Interviewer: The target is calpastatin from Qipengyuania, possibly a single domain of it: MSTTTIERGRFAHFLSAQDGGTFERALGEIRSGAKTTHWMWFIFPQIAGLGSSANARKFALASAAEAAQFAAHDELGPRLFEATEALLDWAGTLSAEDILGPVDTVKLRSSMTLFEAACSAEDAQVFADVLDRFFDGERDPLTLAKL

The starting design is an 81-residue minibinder: VSEPRSFEELLRQWGLEDPVLLEKARRIEASDDLERAYRAFTPAVARVMRERGAGLARIWAFFRAARQQLRRLQAERARAQ

Structure prediction before any mutation:
């Protein structure tokens, strides 16, 4: 039997936000070294309670368990990994702020902290690498307080 | 190992020669809408890999290779017309 339909439907709004070439555009912007369009909330989701905007609430993940389900999702997980690796390709060359700007850099640290906590140590390595290379190993205490 | 020339060869290189997966790989190669066909492919592969005990890191590595193959096919079609 396949992964439950409920899990696929739970993240339907993430798929809708990334469809129509939006994920490919986001990935291309990361690979070029500069984010120029708006996609942070649904490419690098955060735990609920950190942002107050409509998009922050719409794309918030409720718990570490929900973040683990996002990372294990057959389409969203590989996309998250690919976007995260694209950022890591810049480590040592561009800062997170150079790529994303100051506000979205804060969101990135929160997102990587969430997924590191949600996944097994082996699977979390890519997120830990972002935290180590772009944030001097500093995890987001606001995210950790909400786990 | 050389760059795969098709999604079927990619599956073979990764030991993923399941009949359902091979059929979906052929559909990508034949499709007018590569992204749509690719999105039907990815859940099926992830399911098979999980059933065979692969962890997320291994599944993610496959999809990096698969996305690269998709880009190659897209580029080939762009050059053809």
């Amino acid at each position: 039997m396949s992964t439950t339909t409920i899990e696929r439907g739970r993240f339907a709004h993430f798929l809708s936000a990334q469809d129509g070439g939006t994920f490919e555009r986001a990935l291309g912007e990361i690979r070029s070294g500069a984010k120029t369009t708006h996609w942070m909330w649904f490419i690098f989701p955060q735990i609920a309670g950190l942002g107050s905007s409509a998009n922050a609430r719409k794309f918030a993940l409720a718990s570490a368990a929900e973040a683990a389900q996002f990372a294990a999702h057959d389409e969203l997980g590989p996309r998250l990994f690919e976007a995260t690796e694209a950022l890591l390709d810049w480590a040592g060359t561009l800062s997170a702020e150079d790529i994303l700007g100051p506000v979205d850099t804060v969101k990135l640290r929160s997102s990587m902290t969430l997924f590191e906590a949600a996944c097994s140590a082996e699977d979390a390595q890519v997120f830990a690498d972002v935290l180590d290379r772009f944030f001097d190993g500093e995890r987001d205490p606001l995210t950790l307080a909400k786990l | 190992v050389s760059e795969p020339r098709s999604f079927e060869e990619l599956l073979r290189q990764w030991g993923l020669e399941d009949p359902v997966l091979l059929e979906k790989a052929r559909r990508i190669e034949a499709s007018d809408d590569l992204e749509r066909a690719y999105r039907a492919f990815t859940p099926a592969v992830a399911r098979v890999m999980r059933e065979r005990g692969a962890g997320l890191a291994r599944i993610w590595a496959f999809f990096r290779a698969a996305r690269q193959q998709l880009r190659r096919l897209q580029a080939e079609r762009a050059r053809a017309q």

Where do they meet?

Designer: On a largely helical, acidic face of the target. Binder helix 3 pairs R39 with target D19 and E24, and R50 with target D74, a loop residue. From binder helix 4, L56, W60 and F63 cover a patch that includes target A71, A72, P78, F81 and F127, while binder R64 and R67 pair with target E85 and E82. All structures and binding effects here are computed predictions, with none measured in a laboratory.

Interviewer: What does T42M do in binder helix 3?

Designer: It is expected to leave affinity about the same. The threonine only grazes target D74, and methionine finds no lasting partner, so little seems to be lost or gained. The starting design remains the incumbent, the best so far, on which each mutant is built and against which it is judged.

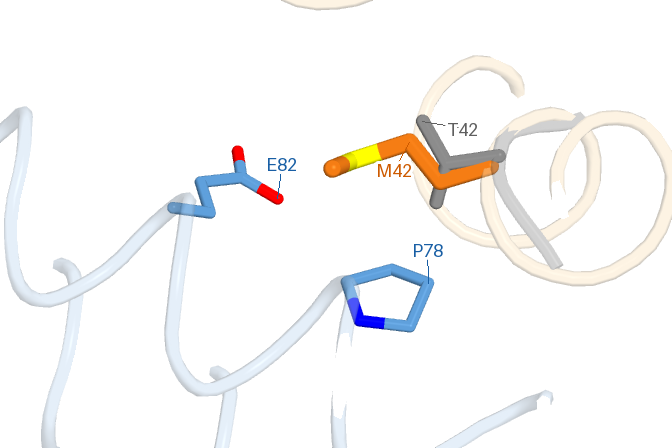
T42M, with the old side chain in gray, the new one in orange, and target P78 and E82 in blue. These views use one predicted model apiece and draw its polar contacts as dashes; some don't hold up in repeat predictions, and the text doesn't count them.

Interviewer: And E35D, in the same helix?

Designer: That is expected to reduce affinity sharply. Binder E35 has no stable target contact, yet shortening it by one methylene leaves the binder without a reliable placement. Aspartate suits helices less well than glutamate, which may matter, but the contacts offer no explanation.

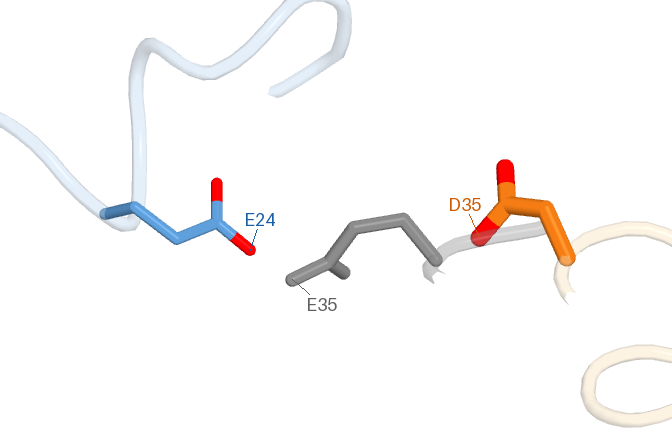
E35D on the binder, shown with target E24.

Interviewer: What about R39H, one turn along?

Designer: It is expected to enhance affinity, and this mutant becomes the incumbent. Arginine forms salt bridges with target D19 and E24 but lies near the positive target R79. Histidine instead rests against target F23 and E82 and hydrogen-bonds to the latter. A compact polar ring plausibly fits better and eases the repulsion. Elsewhere, binder R47 gains contact with target D74, while binder W60 loses target A71.

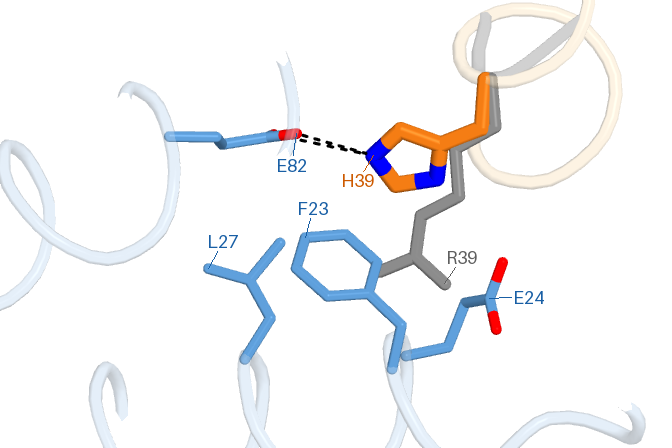
R39H among target F23, E24, L27 and E82.

Interviewer: How does Q68R fare, in helix 4?

Designer: This mutation is expected to enhance affinity and is carried forward with R39H. Neither side chain holds a steady contact with the target. Extra positive charge might attract the acidic surface from a distance, though that is only an inference.

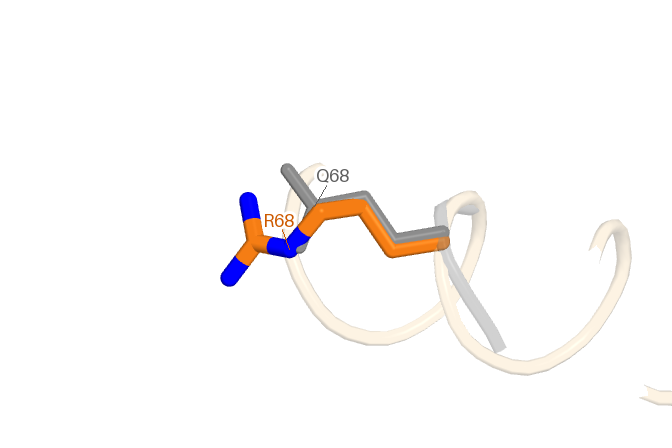
Q68R on the binder, with no target residue near enough to draw.

Interviewer: Back in helix 3, what follows from R47T?

Designer: A large reduction in expected affinity. Binder R47 lies against target D74, and with threonine the complex has no dependable predicted arrangement. A short, beta-branched side chain probably cannot replace a long, positive one beside that acidic loop.

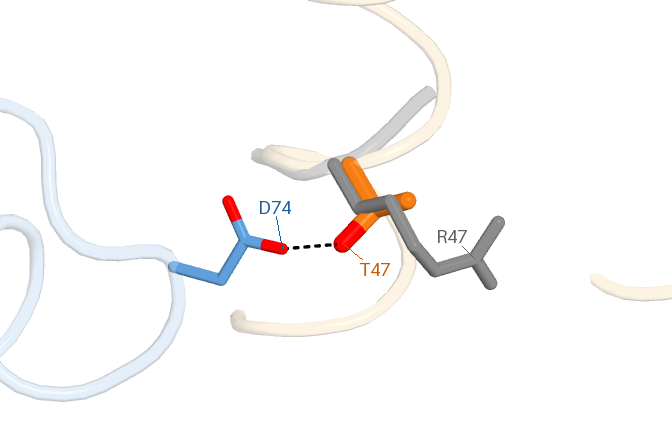
R47T beside target D74.

Interviewer: And P43V, also in helix 3?

Designer: Valine is expected to reduce affinity greatly. Proline sits against target E75, and valine touches both target D74 and E75. However, binder H39 loses its contact with target F23 and its hydrogen bond to target E82, and binder R64 leaves target F81. Although other contacts form, this suggests that proline helps set how the helix lies.

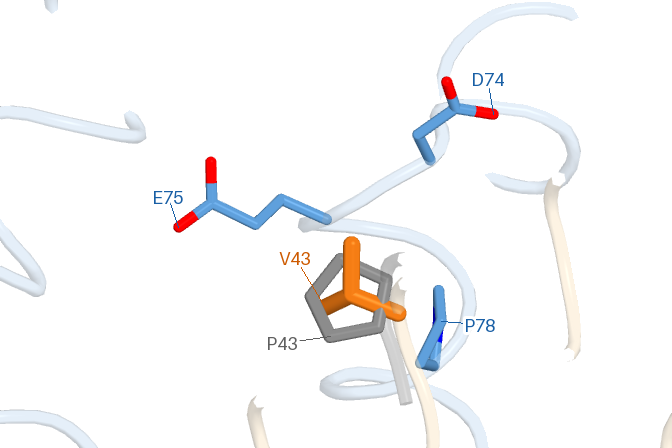
P43V with target D74, E75 and P78.

Interviewer: What happens with A57H, in helix 4?

Designer: It is expected to reduce affinity. Alanine nestles against target E122 and D123, with a backbone hydrogen bond to the latter. Histidine keeps that bond and adds hydrogen bonds to both acids, but loses the packing against target D123. Perhaps the new bonds do not repay the cost of displacing water and accommodating a ring.

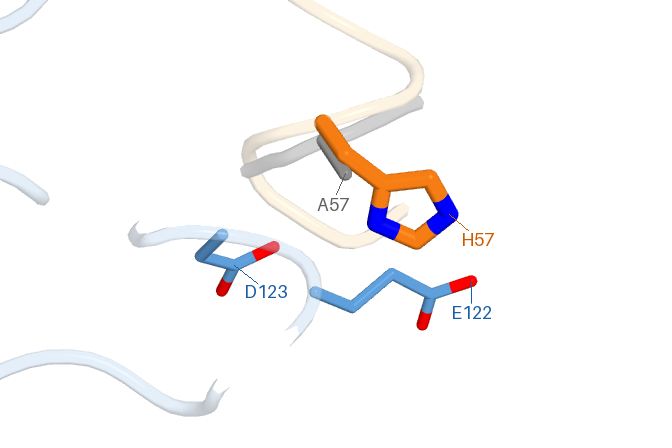
A57H next to target E122 and D123.

Interviewer: What does E35W do?

Designer: Expected affinity hardly moves, so the incumbent stays. Binder E35 now lies near the like-charged target E82. Tryptophan removes that repulsion and leans on target R31, while binder R67 gains salt bridges to target E85 and D89. Binder H39 loses its hydrogen bond to target E82, however, so the changes may cancel.

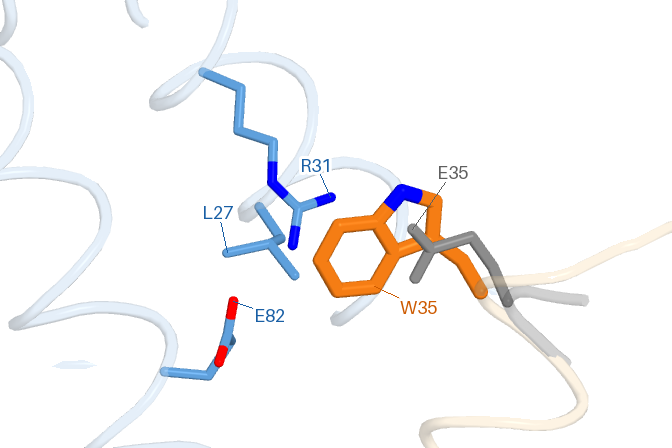
E35W with target L27, R31 and E82.

Interviewer: And R47K?

Designer: Lysine is expected to preserve affinity, and the incumbent keeps arginine. Both lie against target D74. Taken with the threonine mutant, this suggests that length and positive charge matter more here than arginine's particular head group.

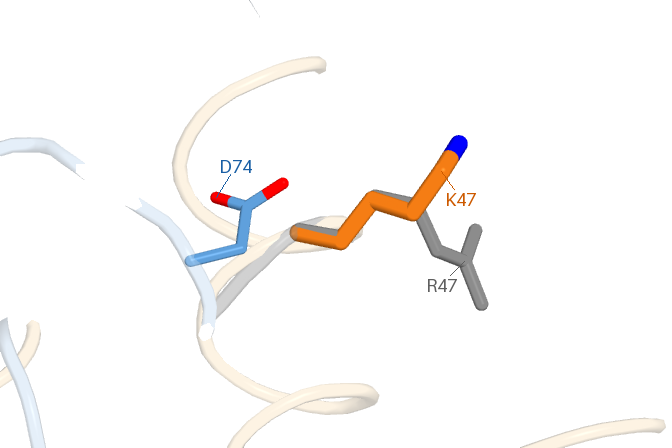
R47K beside target D74.

Interviewer: Further along helix 3, how does R50I fare?

Designer: It is expected to reduce affinity severely. Binder R50 makes a salt bridge with target D74, and the isoleucine mutant has no convincing binding position. A hydrocarbon side chain cannot compensate that carboxylate, so the charge pair looks like an anchor.

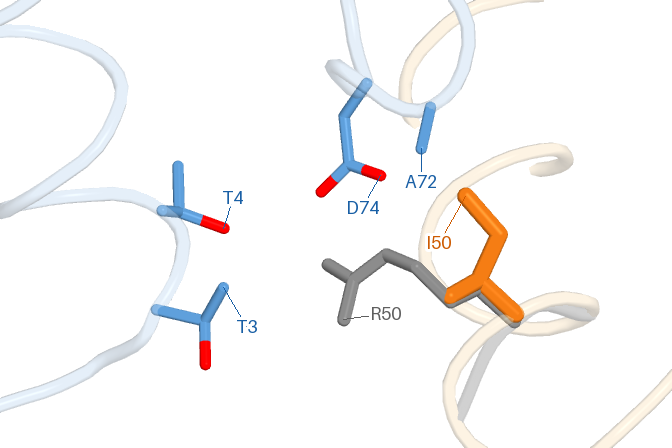
R50I overlaid on the incumbent's pose, with target T3, T4, A72 and D74.

Interviewer: What about R71P, in helix 4?

Designer: Affinity is expected to stay roughly level, and the mutation is not kept. The incumbent's R71 forms a salt bridge with target D89, whereas proline makes no lasting contact. Since proline also tends to disrupt helices, arginine seems to offer little net benefit here.

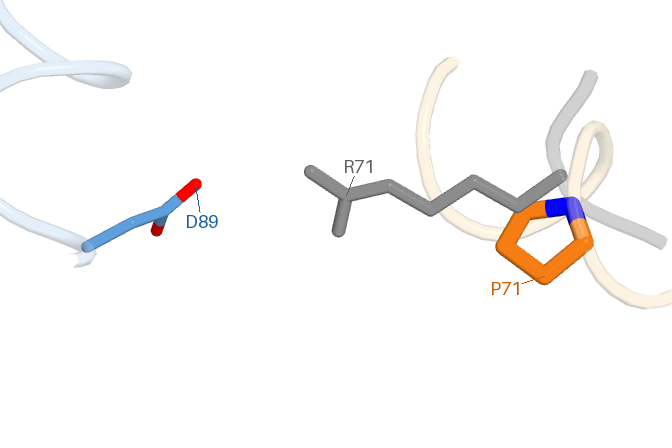
R71P shown with target D89.

Interviewer: And Y38F, in helix 3?

Designer: That is expected to reduce affinity substantially. Tyrosine only brushes target E82, and phenylalanine, lacking the hydroxyl, has no stable partner. Further away, binder R47 loses target D74, and binder W60 trades target V126 for target A71. The hydroxyl may help orient the binder, though its slight contact hardly explains so large an effect.

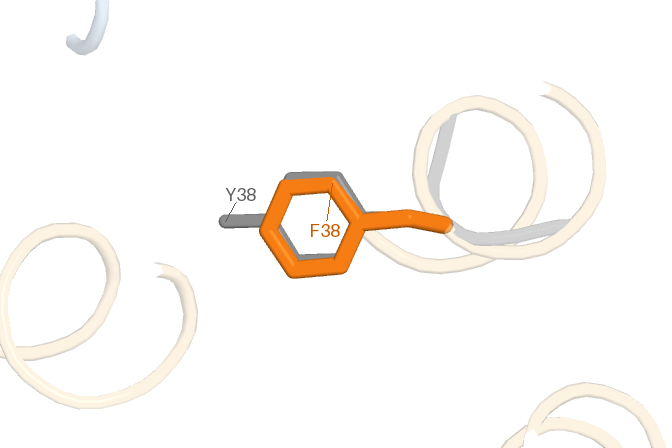
Y38F on the binder, with no target residue within drawing range.

Interviewer: What comes of R71D?

Designer: The charge reversal is expected to enhance affinity, and it joins R39H/Q68R in the incumbent. Arginine's salt bridge to target D89 gives way to one between aspartate and target R31. That target arginine also lies near binder R67, so an acid plausibly suits this locally positive spot on an otherwise acidic face.

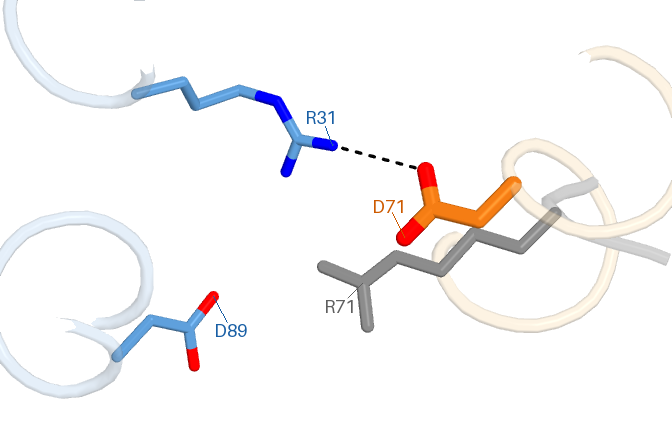
R71D with target R31 and D89.

Interviewer: How about P43I?

Designer: Isoleucine is expected to reduce affinity steeply. Like proline, it touches target E75, and binder R47 even gains a salt bridge to target D74. But binder A46 loses contact with that aspartate, and the hydrogen bond from binder H39 to target E82 disappears. As with valine, the helix seems to sit differently.

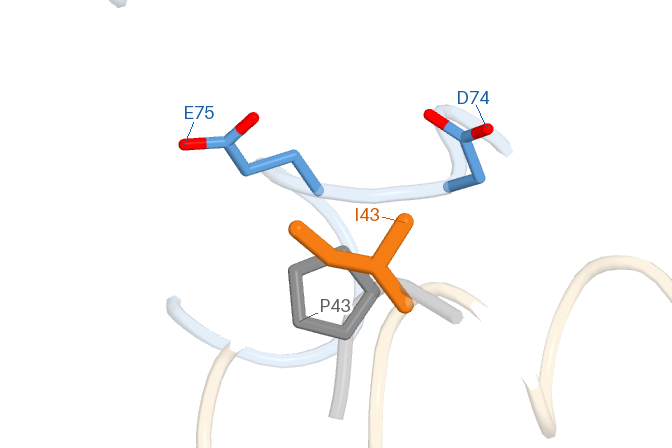
P43I near target D74 and E75.

Interviewer: And D71Y?

Designer: Expected affinity is greatly reduced. Aspartate's salt bridge to target R31 is lost, and tyrosine merely skims target R31 and D89. Binder E35 picks up a bridge to that arginine, apparently without compensating. A bulky neutral ring seems a poor substitute for the small acid.

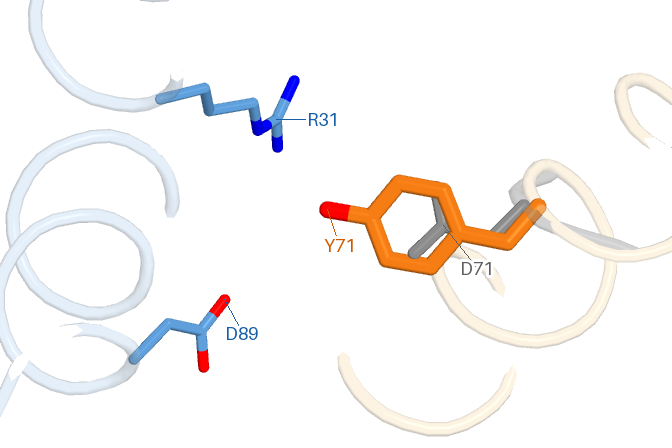
D71Y with target R31 and D89.

Interviewer: What does F63Q do, in helix 4?

Designer: It is expected to reduce affinity by a wide margin. Binder F63 lies against target P78 and F81, and with glutamine no trustworthy docking emerges. Those nonpolar rings probably need a hydrophobic partner, since burying an amide there would leave its hydrogen bonds unsatisfied.

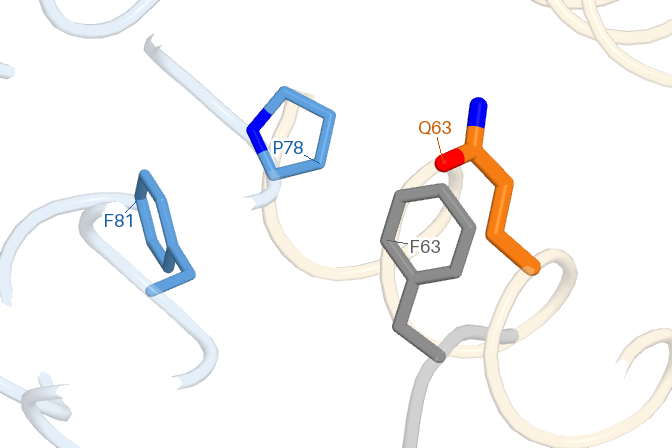
F63Q beside target P78 and F81.

Interviewer: And Y38G?

Designer: Glycine is expected to reduce affinity heavily. Tyrosine's light touch on target E82 goes, and the binder's placement becomes uncertain. Removing the ring and loosening the backbone may destabilize helix 3, although the phenylalanine mutant suggests that the ring alone is not enough.

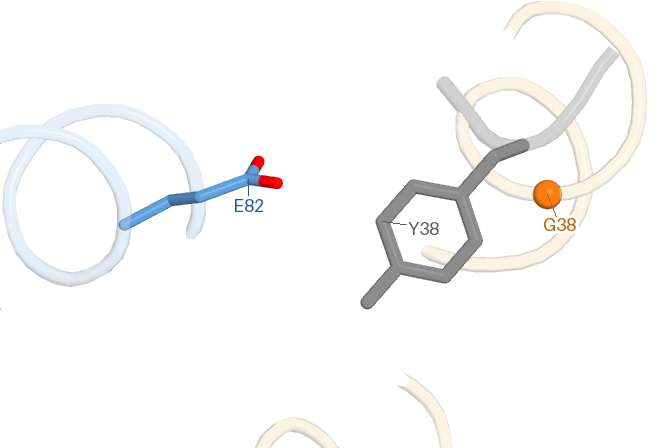
Y38G shown with target E82.

Interviewer: What about P43T?

Designer: A large reduction in affinity is expected. Proline's packing against target E75 becomes a glancing contact with target D74 and E75. As with valine and isoleucine, which are also beta-branched, binder H39 loses its hydrogen bond to target E82. E35W loses that bond without a net cost, so it may be a sign of altered helix seating more than the whole cause.

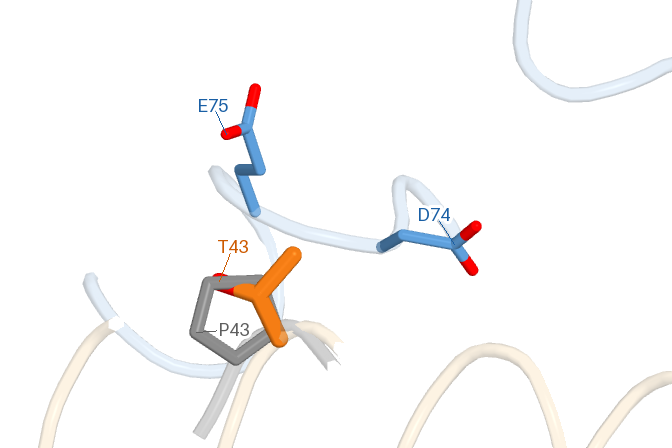
P43T near target D74 and E75.

Interviewer: How does A46S fare, in helix 3?

Designer: Serine is expected to enhance affinity, and the mutant becomes the incumbent. Alanine already touches target D74, and serine keeps that contact while adding a hydrogen bond. Its hydroxyl apparently gives the aspartate another partner with little added bulk.

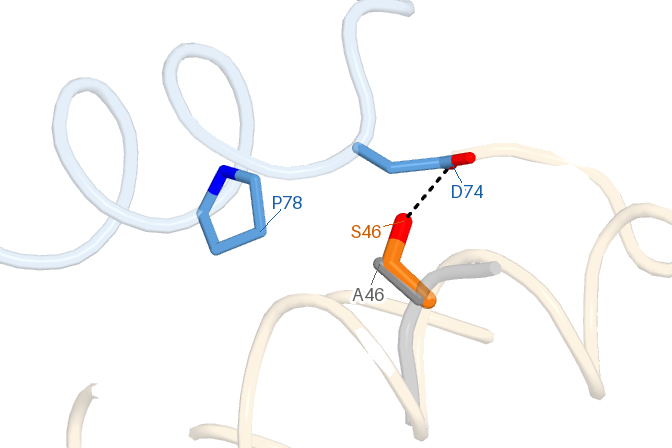
A46S with target D74 and P78.

Interviewer: Which design is best overall?

Designer: R39H/A46S/Q68R/R71D, which has a confidently predicted interface. Together, these mutations are expected to enhance affinity greatly over the start. Its sequence is: VSEPRSFEELLRQWGLEDPVLLEKARRIEASDDLERAYHAFTPAVSRVMRERGAGLARIWAFFRAARRQLDRLQAERARAQ

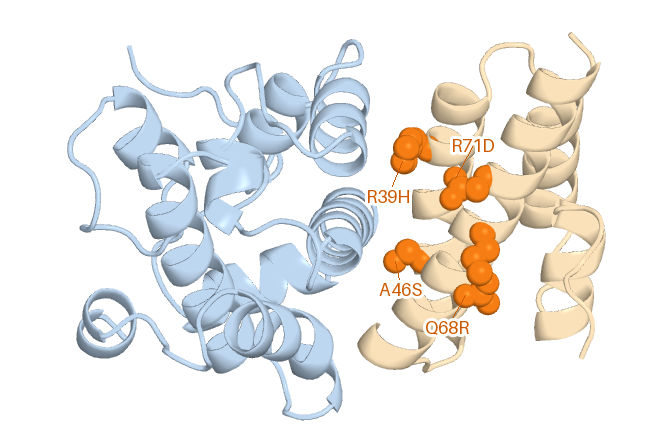
The whole final complex, with the target in pale blue, the binder in pale orange, and side chains that differ from the start as orange spheres.

Interviewer: So what does this target want from a binder?

Designer: The predictions favor a hydrophobic center with well-matched polar edges. On binder helix 4, F63 covers target P78 and F81, W60 meets target A71, F81, V126 and F127, and L56 meets target A71 and A72. Of those three binder residues, only F63 is probed by a mutation. Around them, the favored binder has a small A57 beside target E122 and D123, arginines at 64 and 67 for target E85 and E82, and an acid at 71 for target R31. Binder R68 is favored too, without a steady contact.

On helix 3, the predictions favor surrounding target D74 with a small hydrogen-bond donor at binder position 46, a long positive side chain at 47 and arginine at 50. Binder H39 suits target F23, E24 and E82, and binder P43 and Y38 are worth keeping despite their modest contacts.

They disfavor beta-branched replacements at binder positions 43, 47 and 50, aspartate at 35, histidine at 57, a polar amide at 63 and tyrosine in place of the acid at 71. Added contacts alone do not ensure higher predicted affinity, so each side chain is best judged by its local fit and by what happens to the rest of the interface.